Q: What are the starting sequences?

A: The target is carbon monoxide dehydrogenase from Chloroflexota, possibly a single domain: MKIANHYTFTAPRERIWPLIYDPAALAGLIPGCEKLEQVSPDEYRGQIQLRLPAVVGTYQTYVKLVEREEPSYCLFEGEVSGGPGSVKGTASFRLEALGEGETLMNYEGQGIISGPLGQLNSRFIEGIANTLIKQGLARLNQQAQK

The starting design is a 68-residue minibinder: MFYFFAFFVLLFILIPGVFEIAKKGLSEEEQREALRSLVKYASKITGDEDTEELYEQLMEFLEEIKSQ

The predicted pose of the binder on its target:
Amino acid sequence: MKIANHYTFTAPRERIWPLIYDPAALAGLIPGCEKLEQVSPDEYRGQIQLRLPAVVGTYQTYVKLVEREEPSYCLFEGEVSGGPGSVKGTASFRLEALGEGETLMNYEGQGIISGPLGQLNSRFIEGIANTLIKQGLARLNQQAQK
Amino acid sequence: MFYFFAFFVLLFILIPGVFEIAKKGLSEEEQREALRSLVKYASKITGDEDTEELYEQLMEFLEEIKSQ
Repeated sequence: MKIANHYTFTAPRERIWPLIYDPAALAGLIPGCEKLEQVSPDEYRGQIQLRLPAVVGTYQTYVKLVEREEPSYCLFEGEVSGGPGSVKGTASFRLEALGEGETLMNYEGQGIISGPLGQLNSRFIEGIANTLIKQGLARLNQQAQK
Repeated sequence: MFYFFAFFVLLFILIPGVFEIAKKGLSEEEQREALRSLVKYASKITGDEDTEELYEQLMEFLEEIKSQ
């Protein structure tokens, strides 16, 4: 699975970077997420407990910061496991100031899905991922206006 | 990075969720209800109140899995 796309914020890079990199944001974003525990300067682990009609269980999460060039670039790797399989992958984003008041983000990611889910058509997964990311970045842009 | 990691996690909740819905032998109405609950969960993370596009994408994915 691979994704690559861009998004233009109507806010300066100095407003966008702290919002993306804020570790407190994650604790409030994911319903069912107990608490990410920092296990080293650049590594976090957590659990998510879900009780949705089709999704009941505990998911283990892991994220590691691989490279950081503040305020412009971040590369991280992540792993989520639970239910019928696991995913492991990397993602990165780069912010470019376009001029006063606007910021271009280029992002990309790739991952390997293990287990029965790995045989699914990646076009559907990539389409869903792009929708979620665009919606989430639009939310972030609205937050940056405040 | 943490904001982006949330979408990675969300993706890995939705994809297995649709797979489980497809394999459980549910009626079509029950499948639609289960998909709407996944979309509602996702909307809490993305903040997007317009859920129809994601729902349609998940329905297409469900049908793909069922058609194997």

Q: Where does it sit?

A: Binder helix 1 lies in a largely hydrophobic pocket between the target's strands and helices. Helix 2 passes target P31 and R139, and helix 3 meets target F124 and I128. All structures here are modeled, so read every effect on binding as a prediction.

Q: How does the mutant with Y3H, F19Y and S37A look for binding?

A: Unremarkable, with predicted binding unchanged. In helix 1, H3 gives up tyrosine's contacts with target I20 and G136 but hydrogen-bonds to the backbone of target L19. Y19 keeps target L117 and loses L120, while A37 still touches target P53. The starting design remains the working design.

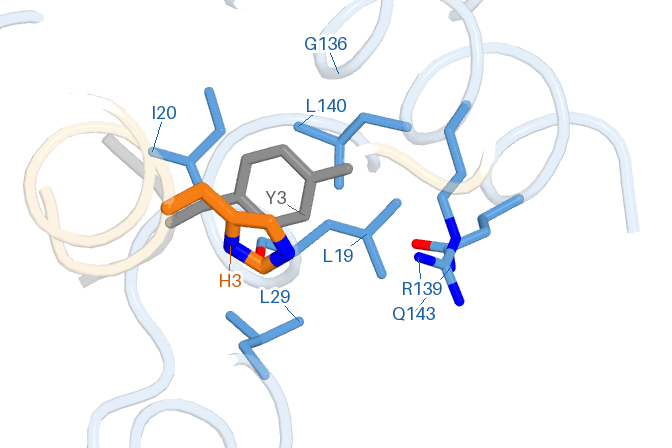
Y3H near target L19, I20 and G136, with the old side chain gray, the new one orange and target residues blue. Dashes in these pictures mark polar contacts in a single prediction; some don't hold up in repeat predictions, and the text doesn't count them.

Q: Is A6G with A42F and D50E predicted to be the better binder?

A: No, predicted worse. G6 loses alanine's packing against target I30, and glycine may also loosen helix 1. F42 finds no stable partner. Loop residue E50 gains a hydrogen bond to target Q135, apparently too little to compensate.

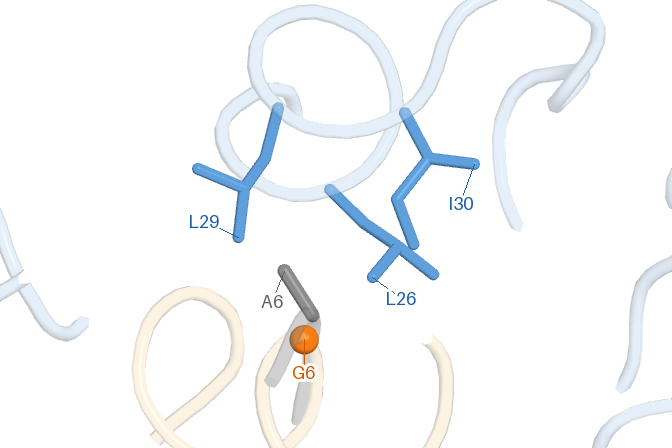
A6G beside target L26, L29 and I30.

Q: Is the mutant with F19Y, I45V and D48S expected to bind less well than the working design?

A: No, better binding is predicted, and all three changes carry forward. Y19 now reaches target P84 and P116 as well as L117. The smaller V45 in helix 2 releases target P31 but keeps L29, I30 and its backbone hydrogen bond to R139. S48 still touches target Q135, without aspartate's hydrogen bond. F19Y also appears in the neutral mutant, so it cannot simply take the credit.

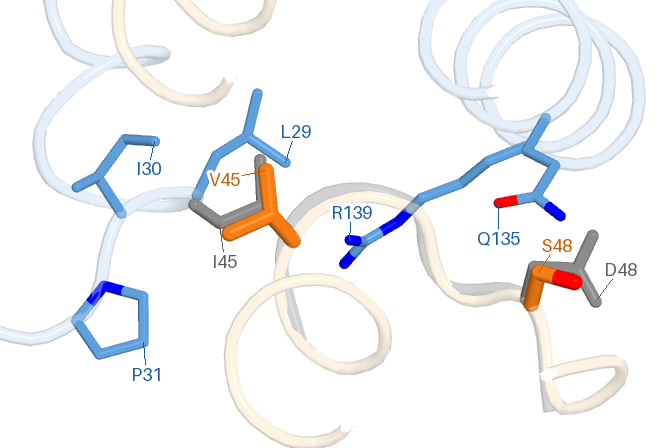
I45V and D48S with target L29, I30, P31, Q135 and R139.

Q: What is predicted for binding with F2N, F4Y and Q57Y?

A: Decline. F2 spreads over target Y21, D22, P23, L36 and Y44, whereas the small, polar N2 keeps only Y21. Y4 adds a hydrogen bond to the backbone of target E108, but Y57 in helix 3 forfeits those to target G127 and T131. The losses probably outweigh the gain.

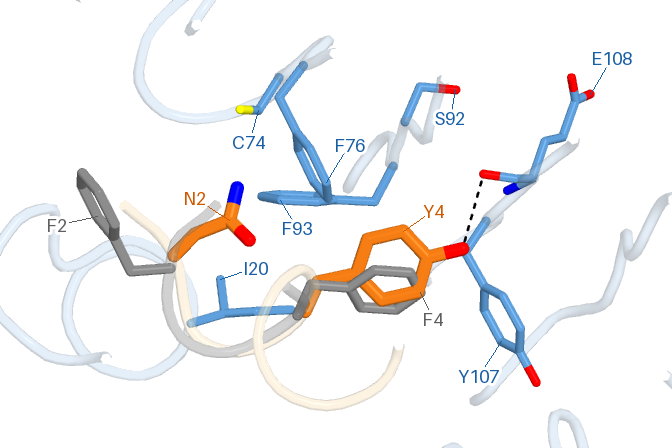
F4Y and F2N among target I20, F76, Y107 and E108.

Q: How do V9L, A42Q and F61V look?

A: Poor; modeled binding deteriorates. L9 reaches further, to target I48 and V80, and Q42 hydrogen-bonds to target Q135. In helix 3, however, F61 covers target L120, F124, I125 and I128, and valine retains only F124. Uncovering that hydrophobic patch is a likely cost.

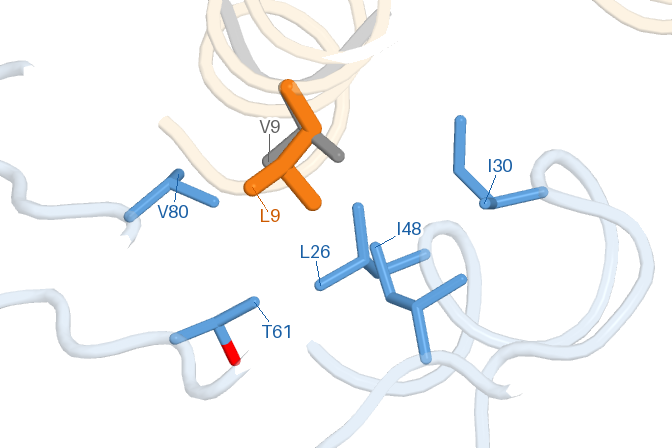
V9L amid target L26, I48, T61 and V80.

Q: Is F5W with I15M and Y41K predicted to bind better?

A: No, worse. W5 hydrogen-bonds to target T61 but takes over contacts with target G78, E79 and V80 from binder F8, suggesting crowding. M15 trades target I125 for L117 and I128. In helix 2, Y41 packs against target P31, L50 and L52 and hydrogen-bonds to the P31 backbone; lysine keeps only L52.

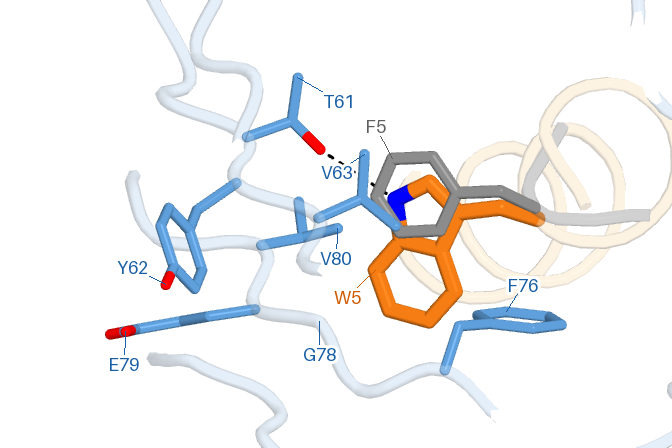
F5W near target T61, F76, G78, E79 and V80.

Q: Is weaker binding expected from L26A, L38D and E64Q?

A: Yes, weaker binding is predicted, though the direct contacts explain little. Binder position 26 has no lasting target contact either way, position 38 only grazes target L52, and Q64 meets target F124 as glutamate does. Losing these leucines may instead destabilize the binder's own fold.

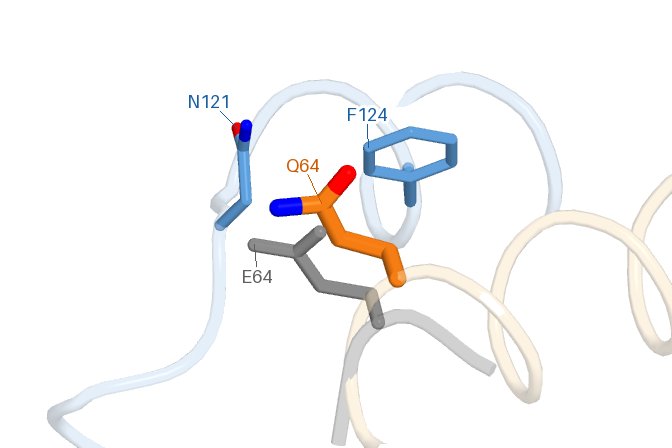
E64Q beside target N121 and F124.

Q: Describe the predicted consequence of F2R, I15L and Y41E.

A: Decline. R2 forms a salt bridge with target D22 but leaves phenylalanine's partners Y21, P23, L36 and Y44. L15 keeps target I125. E41 loses target P31 and L50, so charged groups replace aromatic rings at places that seem to favor nonpolar packing.

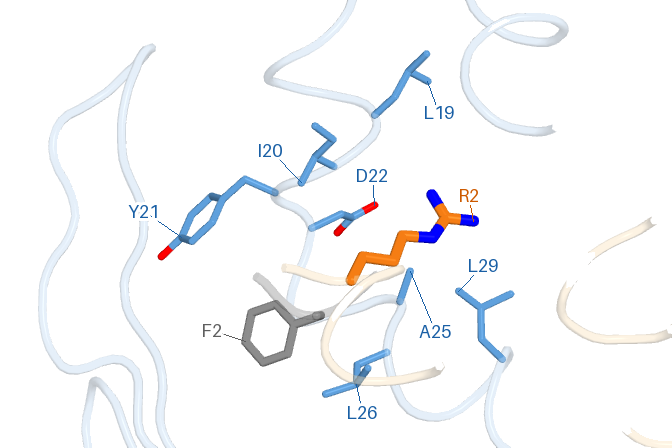
F2R near target I20, Y21, D22, A25 and L29.

Q: How do M1Q, F7L and F8W look for binding?

A: Unremarkable; the prediction is about the same, so the working design stays. Q1 leaves methionine's pocket around target V63, L65, C74 and F76, making backbone hydrogen bonds with target Y21 and D22. L7 adds target I133, and W8 moves from target V80 and V87 toward I3, F76 and A91. The new packing may offset the old.

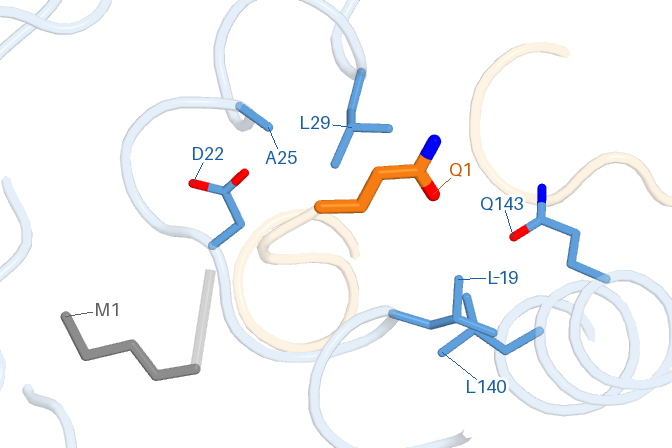
M1Q near target D22, A25 and L29, with the old binder laid onto the new pose.

Q: Is the mutant with F7N, I15F and Y41F predicted to be better?

A: No, predicted far worse. N7 places a polar amide against target L132 and I133, and the bulky F15 adds target I128. F41 preserves tyrosine's packing but lacks the hydroxyl that bonds to the target P31 backbone. Binder Y3 also loses its hold on target I20. Any of these could contribute.

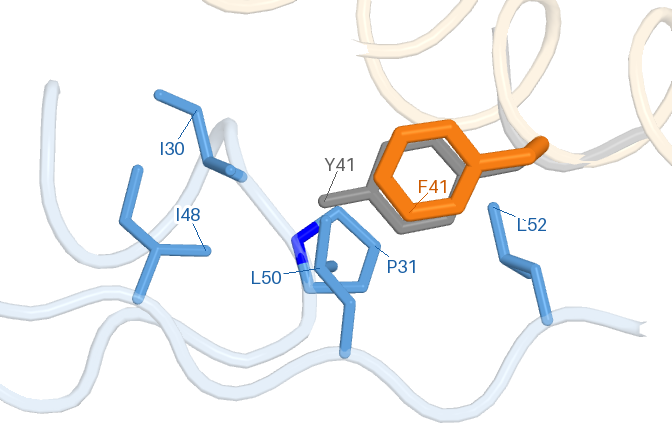
Y41F beside target P31, L50 and L52.

Q: Are F12L, I15L and D50E expected to weaken binding?

A: Yes, that is the prediction. In helix 1, L12 keeps target V80 and V87 but no longer reaches target M1 and I113. L15 and E50 preserve their predecessors' contacts, so a less well filled pocket at binder position 12 is plausible. Still, both those changes also occur in earlier mutants predicted to be worse.

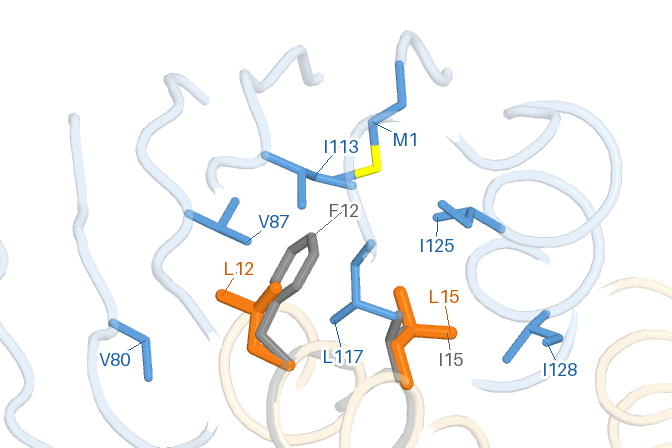
F12L and I15L among target M1, V80, V87, I113 and I125.

Q: What is the modeled effect of M1Q, A6F and T46I?

A: Decline. Q1 again vacates the methionine pocket, and binder F2 loses target P23, L36 and Y44. F6 adds target L26, while I46 cannot make threonine's hydrogen bond to target Q135. M1Q is tolerated alongside F7L and F8W, so its companions seem to matter.

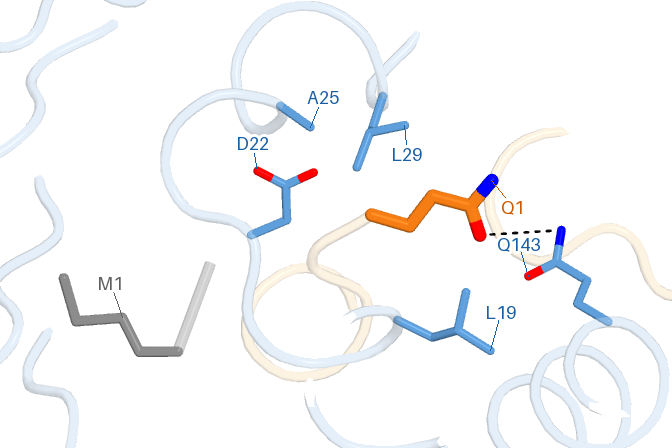
M1Q near target L19, D22 and L29, with the old binder laid onto the new pose.

Q: How do K44E, E64M and Q68W look?

A: Poor; computed binding deteriorates. E44 in helix 2 keeps the backbone hydrogen bond to target R139 but loses lysine's packing against target P31. M64 still meets target F124, and the terminal W68 settles against target L120. Extra hydrophobic bulk there apparently does not offset losses elsewhere.

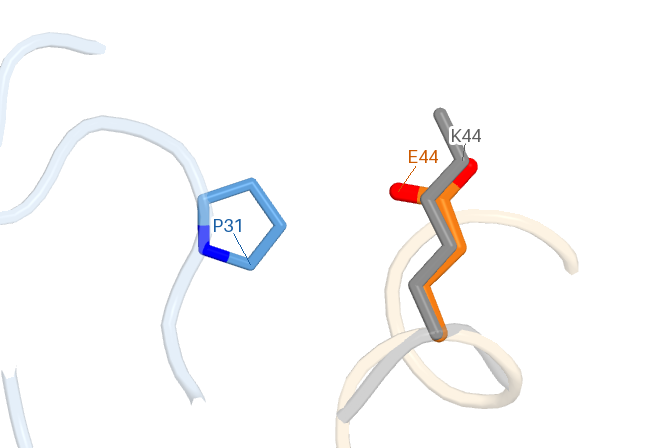
K44E beside target P31.

Q: Is M1L with I13N and F61H predicted to be the better binder?

A: No, predicted far worse. L1 keeps the backbone hydrogen bond to target I20 but none of methionine's packing. N13 loses target I48, and H61 retains only L120 of its target patch. Hydrophobic contact shrinks at the N-terminus, in helix 1 and in helix 3 together, which may explain the large drop.

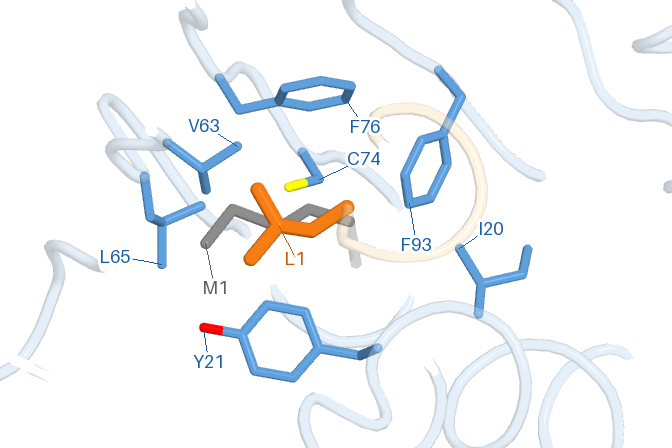
M1L near target I20, V63, L65, C74 and F76.

Q: Is the mutant with Y41S, K44Q and V45K expected to bind less well?

A: Yes, much weaker binding is predicted. S41 is too short to replace tyrosine's packing and hydrogen bond, and Q44 hardly reaches target R139. K45 trades target I30 for P31, bringing a positive charge near R139 and a nonpolar surface. Helix 2 probably loses much of its grip.

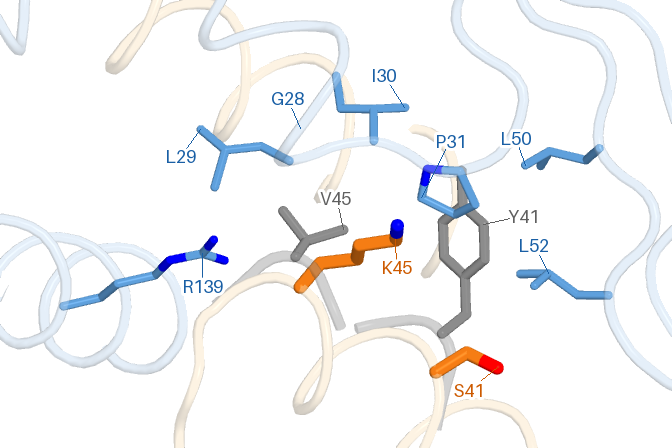
V45K and Y41S near target L29, P31, L52 and R139.

Q: Describe the predicted consequence of F5Y, L11A and I15T.

A: Improvement, and this becomes the working design. Y5 keeps most of phenylalanine's packing and adds hydrogen bonds to target T61 and the backbones of Y62 and E79. A11 shrinks leucine's broad contact to target A129, while T15 still touches target I125. The hydroxyl may satisfy polar groups in the pocket while the smaller neighbors ease the fit, but no change is isolated.

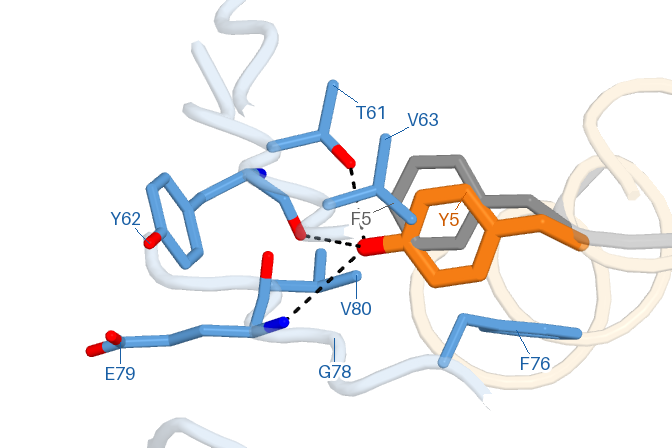
F5Y with target T61, Y62, V63, F76 and E79.

Q: Which design is best overall?

A: That one, carrying F5Y, L11A, I15T, F19Y, I45V and D48S. It is predicted to bind better than the start, with a confidently modeled interface: MFYFYAFFVLAFILTPGVYEIAKKGLSEEEQREALRSLVKYASKVTGSEDTEELYEQLMEFLEEIKSQ

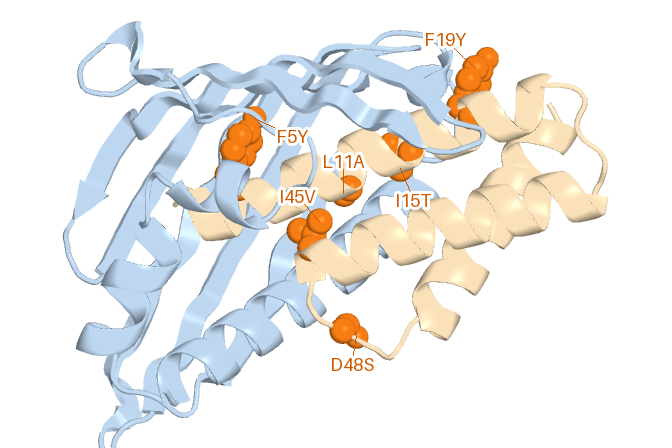
The final complex, with the target pale blue, the binder pale orange and side chains that differ from the start as orange spheres.

Q: What does this target want from a binder?

A: Because the changes come in groups, each preference is an inference. The predictions favor a hydrophobic helix 1 with aromatic rings at binder positions 2, 4 and 12, and tyrosine at 5 to combine packing with hydrogen bonds around target T61. Small residues suffice at 11 and 15. Helix 2 is best served by Y41 and K44 against target P31, with a compact nonpolar residue at 45, and helix 3 by F61 over the patch around target F124.

The predictions argue against charged or small polar residues at binder positions 2 and 41, lysine at 45, asparagine at 7 or 13, glycine or phenylalanine at 6, and valine or histidine at 61. An added hydrogen bond or salt bridge seems a poor trade when it costs hydrophobic packing.